# Nanobody design against a Pseudomonas DUF3224 domain-containing protein

Target sequence: MSITSQKPKNKSTVAIQYLKGEVHHEDFTAKVFSIELINGKWRMFGSKIDAGGTTYKIQLDIPETYKKGVYKLQDHPGIAITYSTTHLEDPLLKYVGQGLLDLIEVDADNRHVSGGLAGGITKEDGDGRVFTVDFLFSFG

Starting nanobody, numbered sequentially rather than by an antibody scheme: QVQLVESGGGLVQPRGSLRLSCAASGFVVHFATVSWYRQAPGKEREMVSTISKMRGTTNYSDSVKGRFTISRDNAKNTVYLHMNSLKPEDTAVYYCNAEYFYENPWGQGTQVTVSS

Folding the sequences together gives this model.
Amino acid sequence: MSITSQKPKNKSTVAIQYLKGEVHHEDFTAKVFSIELINGKWRMFGSKIDAGGTTYKIQLDIPETYKKGVYKLQDHPGIAITYSTTHLEDPLLKYVGQGLLDLIEVDADNRHVSGGLAGGITKEDGDGRVFTVDFLFSFG
Amino acid sequence: QVQLVESGGGLVQPRGSLRLSCAASGFVVHFATVSWYRQAPGKEREMVSTISKMRGTTNYSDSVKGRFTISRDNAKNTVYLHMNSLKPEDTAVYYCNAEYFYENPWGQGTQVTVSS
């Protein structure tokens, strides 16, 4: 049995945002985060930039009507995941995704959304080759 | 509601084998770090094995290394502990625990008894 009797009563006021996992077996840890409510959807992204100036971005679009739950994205066309790269502001590649979303917390009052996604992405207008994605996220 | 339910315990002879199951509901086990703990009568609860969220990196206490294997089946949303070469000192109640964001559910425990 674990009982914590000496912890401070004030909870940490932490605005910790993260998007962390893998894209096609390569580690992805976002350094820049955004969450906005746009046209009835939470638009969220995490991004990073490499030494060569390429920006890598994972974006989630989730209608605000979705609550805590597990969703197959093929059954929920309003939920979208995209992965894109941009080099020095010039777009390079864009991928769209499918998979399993585990939406753990949706707190509209505090603009906080968290969960996990595991699935695959395919290049937009490409040959259908699937790249795996697997990440946890927390925005807001 | 997040929940874990253990099963598979029982009475077994020394050098025997058992497979414990930790079935998860209310969350996707792939995104959780899941650990097995055990507690023998009169002893403190101790970690036995863990499997990390996502990548599934495994770790074992020294007392069970080479004898126990932890694994995860995402299709069944279940974590297993396969126990081989069981010894009387493995007798304990075995618990699973998950760490998933702010949720830290424990199962109810399953008794493993290795006859002496």

Every structure and outcome described here came from computation, and no affinity was measured.

## 1. Position 52

With lysine in place of the binder's Ser52, in CDR2, predicted affinity was higher. Neither side chain made a steady contact with the target, so the contacts did not explain the gain. This mutant became the incumbent, the design on which further substitutions were made and against which they were compared.

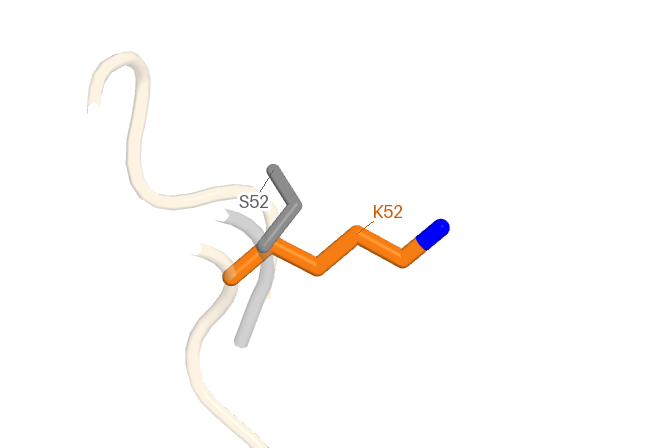
Lysine (orange) in place of Ser52 (gray), with no target residue, blue in these close-ups, near enough to be drawn. These views use one predicted model apiece and draw its polar contacts as dashes; the text counts only contacts that most of the models share.

## 2. Position 54

Leucine in place of Met54, in the binder's CDR2, left predicted affinity essentially unchanged. Like methionine, it lay against the target's strand residues Asp134, Phe135 and Leu136, while the binder's Phe101 picked up a contact with target Ser114. One medium-sized nonpolar side chain apparently served as well as the other. The incumbent kept Met54.

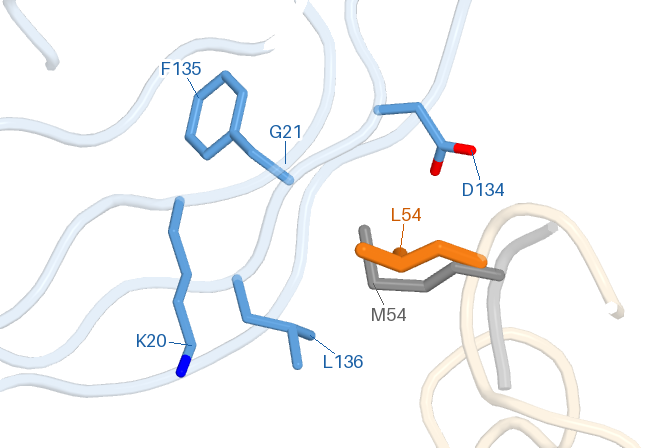
Leucine in place of Met54, beside target Asp134, Phe135 and Leu136.

## 3. Position 30

Tyrosine in place of His30, in the binder's CDR1, was computed to be unfavorable. Histidine had rested against target Asp134 and formed a hydrogen bond with it. Tyrosine did both and also reached target Ala118, so no lost contact accounted for the result. The smaller, more polar histidine ring may simply have suited the carboxylate better, and it was retained.

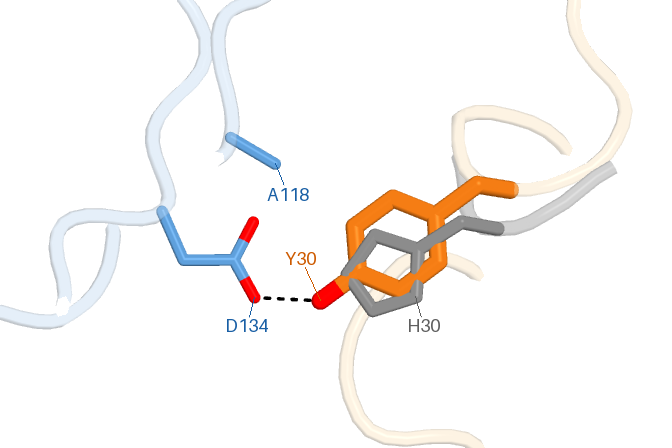
Tyrosine in place of His30, with target Ala118 and Asp134.

## 4. Positions 54 and 102

Tryptophan in place of the binder's Met54, together with proline in place of its CDR3 residue Tyr102, brought a large predicted loss. The complex could not be modelled reliably. In the incumbent, Met54 had covered target Asp134 to Leu136, and Tyr102 had touched target Ile104. A bulky indole could have crowded the strand, or proline could have distorted CDR3, but the two effects could not be separated. Both substitutions were dropped.

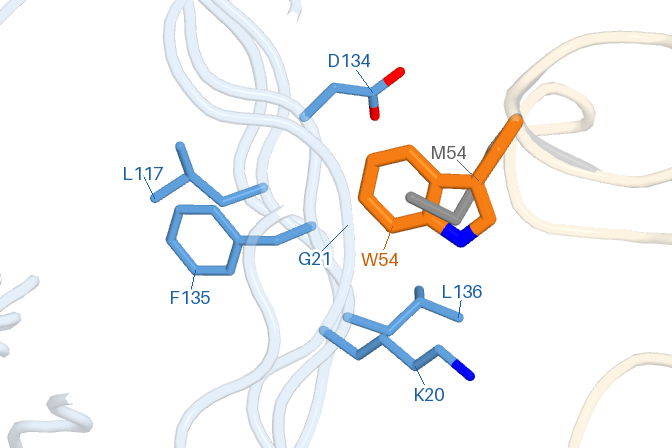
Tryptophan in place of Met54, laid onto the earlier design's pose near target Leu117, Asp134, Phe135 and Leu136.

## 5. Position 30

Predicted affinity was lower with phenylalanine in place of the binder's His30. The new ring touched target Ala118 and Asp134 but had no group with which to make histidine's hydrogen bond. The binder also shifted, and its Tyr102 lost contact with target Ile104. Since tyrosine had kept a hydrogen bond and still fared worse, the larger ring seemed the likelier shared cause. His30 stayed.

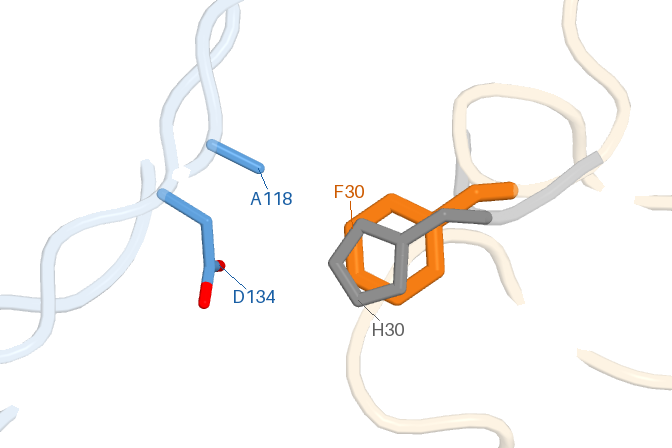
Phenylalanine in place of His30, next to target Ala118 and Asp134.

## 6. Position 54

Isoleucine in place of the binder's Met54 was computed to be strongly unfavorable. No dependable binding arrangement emerged to replace methionine's fit against target Asp134, Phe135 and Leu136. The contrast with leucine was instructive, because the two are isomers of similar hydrophobicity. Isoleucine branches at the beta carbon, next to the backbone, which may have hindered the loop from settling against the strand. The incumbent was kept.

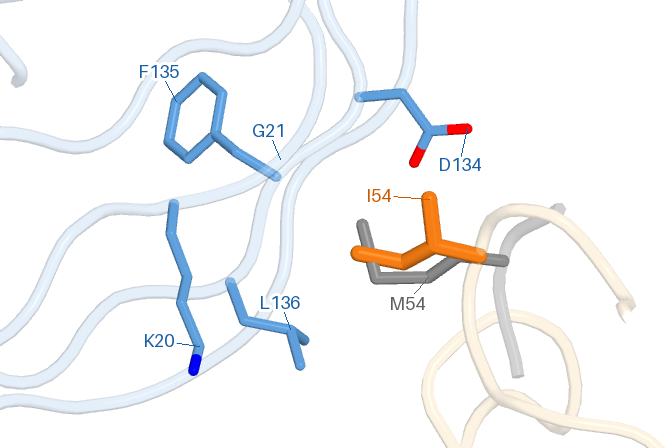
Isoleucine in place of Met54, shown with target Asp134, Phe135 and Leu136.

## 7. Position 54

Glutamine in place of the binder's Met54 made no appreciable difference to predicted affinity. It still lay against target Asp134 and Leu136, gave up the Phe135 contact, and formed hydrogen bonds with Asp134, including its backbone. Glutamine resembles methionine in length and flexibility, and its polar contacts plausibly offset the lost nonpolar packing. The site thus appeared to accept a neutral amide, though the substitution was not adopted.

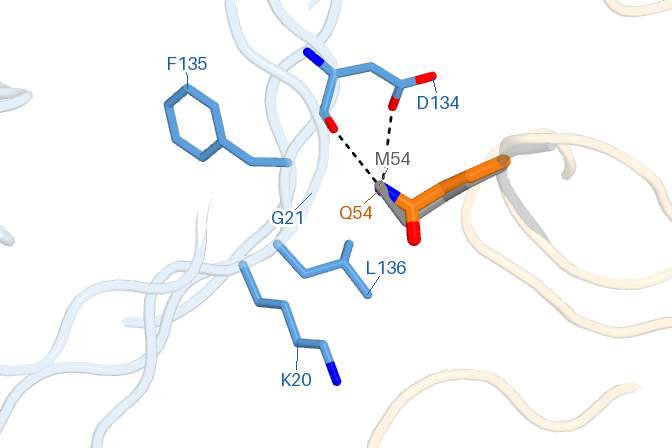
Glutamine in place of Met54, alongside target Asp134, Phe135 and Leu136.

## 8. Positions 30 and 100

This mutant had glutamine in place of the binder's His30 and lysine in place of its Tyr100, in CDR3, and its predicted affinity was far lower. Its placement on the target was too uncertain to interpret. His30 had formed a hydrogen bond with target Asp134, and Tyr100 one with target Asp102 while lying against that residue and Ile104. Two rings serving separate aspartates were removed at once, so neither change could be blamed individually, and neither was kept.

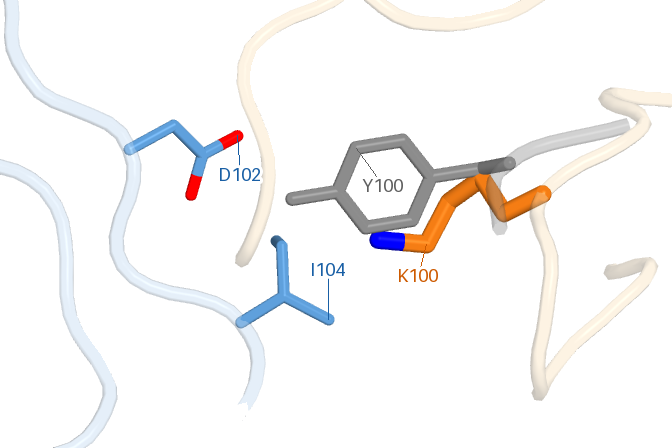
Lysine in place of Tyr100, superimposed on the earlier design's pose with target Asp102 and Ile104.

## 9. Position 27

A large predicted loss followed from aspartate in place of Phe27, in the binder's CDR1. Phenylalanine had only grazed target Asp102, yet the mutant yielded no trustworthy model of the complex. So slight a contact could hardly explain the loss. More plausibly, the new carboxylate was repelled by Asp102, or CDR1 needed a nonpolar side chain here to hold its shape. The incumbent stood.

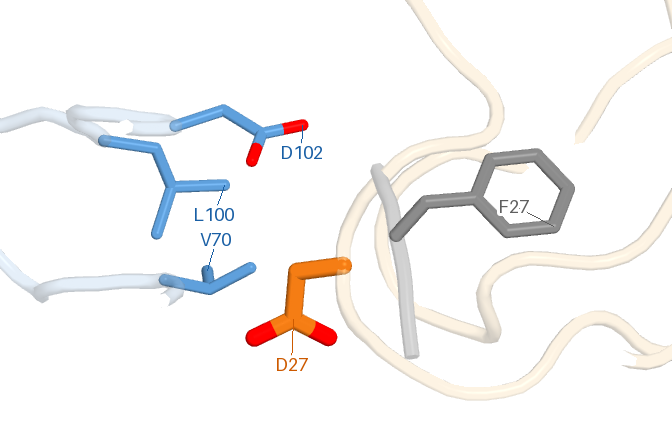
Aspartate in place of Phe27, laid onto the earlier design's pose near target Val70, Leu100 and Asp102.

## 10. Positions 28 and 54

Isoleucine in place of the binder's Val28, in CDR1, combined with tyrosine in place of its Met54, was computed to be highly unfavorable. No reliable pose was found. Val28 had sat against target Val70, Leu100 and Asp102, with a backbone hydrogen bond to Asp102, while Met54 had covered Asp134 to Leu136. Both substitutions added bulk at points of contact, and either might have caused crowding. The pair was discarded.

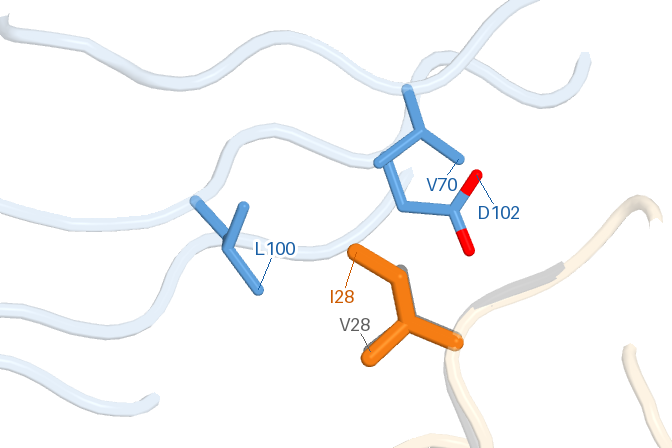
Isoleucine in place of Val28, overlaid on the earlier design's pose with target Val70, Leu100 and Asp102.

## 11. Position 27

Methionine in place of the binder's Phe27 gave a predicted gain. Phenylalanine's faint contact with target Asp102 disappeared, methionine made no lasting contact of its own, and the binder's Val28 lost its backbone hydrogen bond to Asp102. The contacts therefore offered no explanation. Taken with the aspartate mutant, the result suggested that an uncharged, nonpolar side chain helped indirectly, perhaps by shaping CDR1. Met27 joined Lys52 in the new incumbent.

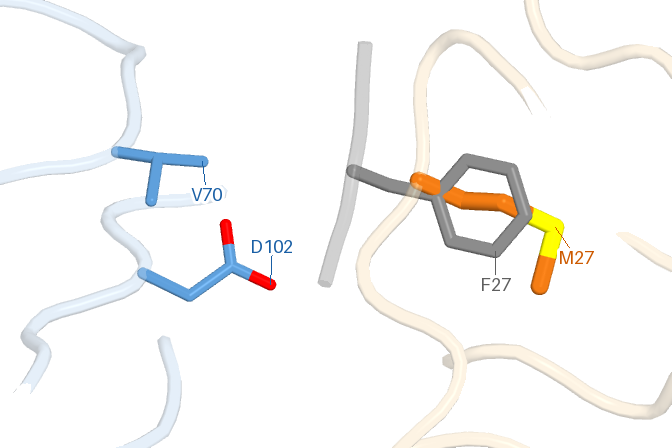
Methionine in place of Phe27, with target Val70 and Asp102.

## 12. Position 54

Lysine in place of the binder's Met54 left predicted affinity much lower. Methionine had been touching target Asp134 and Leu136 in this incumbent, whereas the mutant could not be positioned with confidence. Lysine is unbranched too, and the nearby aspartate might have seemed a natural partner. Given that neutral glutamine had been tolerated, the cost probably lay in burying a charge against the strand. Met54 remained.

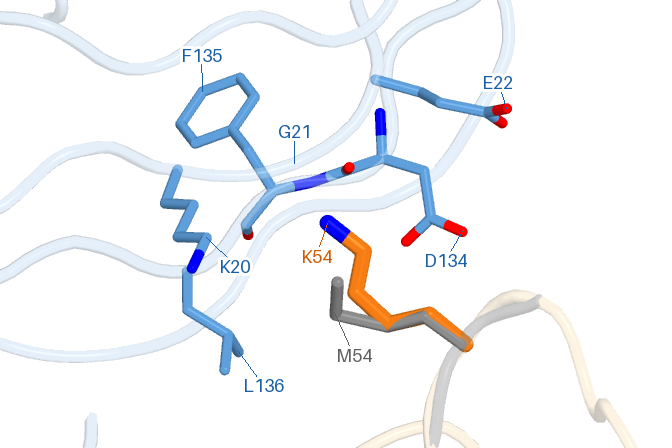
Lysine in place of Met54, laid onto the earlier design's pose among target Lys20, Glu22, Asp134 and Leu136.

## 13. Position 100

Glutamate in place of the binder's Tyr100 produced a large predicted loss, with no credible model of the complex. Tyrosine had offered a hydrogen bond to target Asp102 and a ring to lie against Ile104. Charged glutamate has neither a donor group nor a broad nonpolar face, and it would probably have repelled the aspartate. The substitution was set aside.

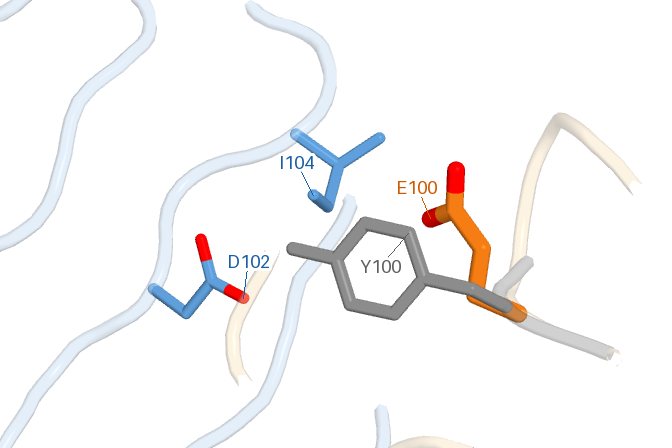
Glutamate in place of Tyr100, superimposed on the earlier design's pose beside target Asp102 and Ile104.

## 14. Position 54

With valine in place of the binder's Met54, predicted affinity was far lower. The binding mode became uncertain, leaving nothing to compare with methionine's contacts on target Asp134 and Leu136. Valine is short and shares isoleucine's beta branch, which strengthened the inference that branching near the backbone was poorly tolerated here. The incumbent was unchanged.

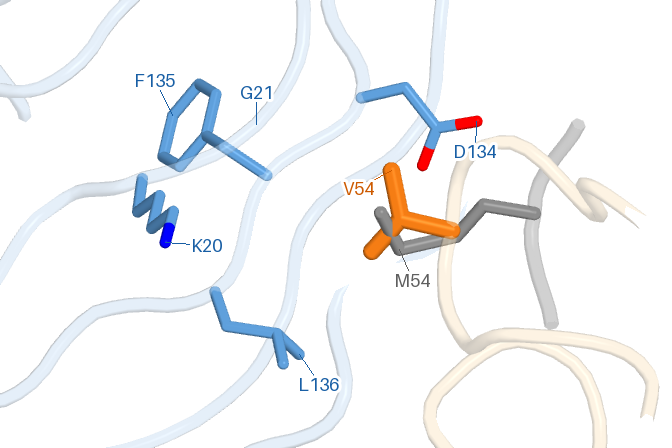
Valine in place of Met54, near target Asp134, Phe135 and Leu136.

## 15. Positions 53 and 54

Serine in place of the binder's Lys53 and leucine in place of its Met54, both in CDR2, were together computed to be favorable. Lysine had leaned on target Leu136, which serine only brushed. Leucine kept methionine's contacts with Asp134 and Leu136 and added Phe135, and the binder's Tyr102 gained a hydrogen bond to target His112.

Leucine alone had been neutral in an earlier incumbent, so the benefit may have needed the smaller, uncharged neighbor. Serine was never tested alone, however, and the credit belonged to the pair. Both were carried into the new incumbent.

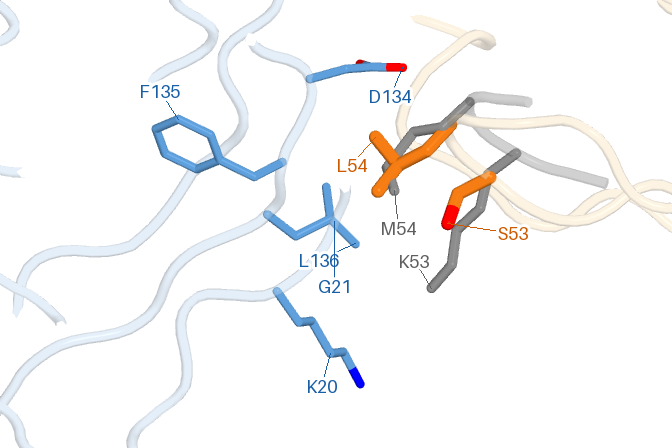
Serine in place of Lys53 and leucine in place of Met54, with target Asp134, Phe135 and Leu136.

## 16. Position 102

Predicted affinity held about level with threonine in place of Tyr102, in the binder's CDR3. The hydrogen bond to target His112 vanished, and the shorter threonine found no steady partner. That bond evidently contributed little, which also made it a doubtful explanation for the preceding gain. The incumbent retained tyrosine.

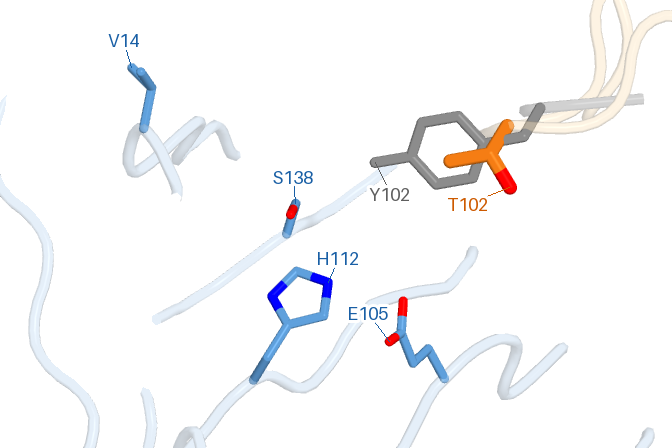
Threonine in place of Tyr102, with target Glu105, His112 and Ser138.

## 17. Position 100

Lysine in place of the binder's Tyr100, this time alone, was computed to be strongly unfavorable. It still touched target Ile104 but lost the hydrogen bond to Asp102 and formed no salt bridge instead. The binder's Phe101 came away from target Gly115 and Leu136, and its Tyr102 from His112, although Val28 regained its backbone bond to Asp102. With either charge faring badly here, the tyrosine ring probably helped to seat CDR3 as a whole. Tyr100 was kept.

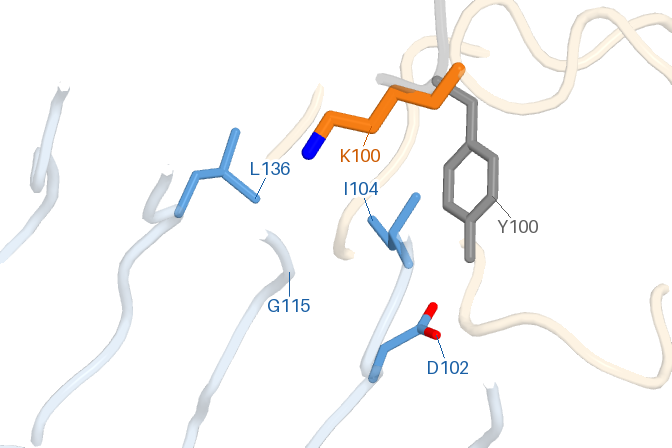
Lysine in place of Tyr100, shown with target Asp102, Ile104, Gly115 and Leu136.

## 18. Position 28

Glutamine in place of the binder's Val28 resulted in a large predicted loss. Valine had nestled against target Val70 and Asp102, whereas glutamine made no persistent contact and the binder moved. Its Phe101 now met target Tyr18 and Phe137, and its Tyr102 left His112 for Ile16. These new contacts did not compensate, suggesting that compact, nonpolar valine had helped to anchor CDR1. The substitution was not retained.

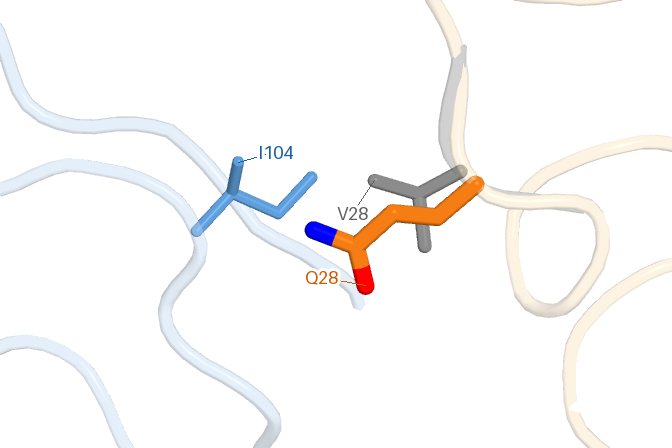
Glutamine in place of Val28, with the old binder laid onto the new pose and target Ile104 drawn.

## The resulting design

The best design was mutant 15, which differed from the start by Met27, Lys52, Ser53 and Leu54. Its predicted affinity was far higher than the starting nanobody's, and its interface was modelled with confidence.

Final sequence: QVQLVESGGGLVQPRGSLRLSCAASGMVVHFATVSWYRQAPGKEREMVSTIKSLRGTTNYSDSVKGRFTISRDNAKNTVYLHMNSLKPEDTAVYYCNAEYFYENPWGQGTQVTVSS

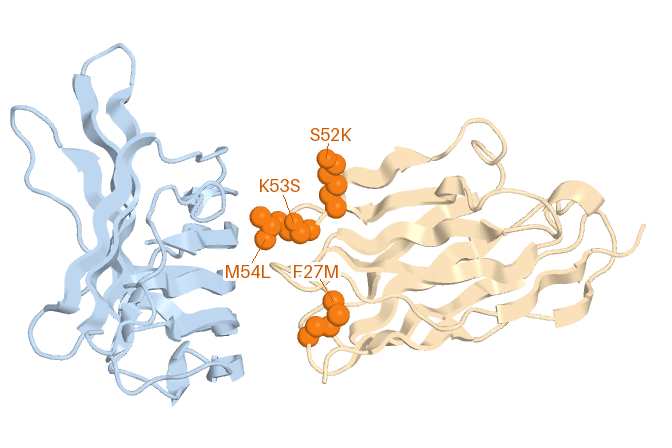
The final complex, with the target pale blue, the binder pale orange and the side chains that differ from the start as orange spheres.

## What the predictions favor

The predictions favored a binder that covered the target's strands with uncharged side chains and gave its aspartates neutral hydrogen-bond partners. In CDR1, that meant compact Val28 against target Val70 and Asp102, and His30, rather than a larger ring, at target Asp134. In CDR3, it meant Tyr100 spanning target Asp102 and Ile104, while the neighboring Tyr102 appeared dispensable. In CDR2, position 54 suited a medium-sized, uncharged side chain against target Asp134 to Leu136. Leucine, methionine and glutamine were comparable, and leucine paired with Ser53 did best.

Three other binder residues carried the modelled interface but were never varied. Phe31 lay across target Asp102, Gly116, Leu117, Ala118 and Leu136, and Phe101 across Ile104, Gly115 and Leu136. Arg55 formed salt bridges with the target's loop residues Glu22 and Asp27. Met27 and Lys52 each brought a predicted gain without steady target contact, so positions just outside the interface also merited attention.

The predictions weighed against aspartate at binder position 27, glutamine at 28, either charge at 100, and lysine or beta-branched side chains at 54. Large aromatics at 54 were suspect, though tested only in pairs. A nearby target aspartate was not, by itself, a good reason to introduce lysine.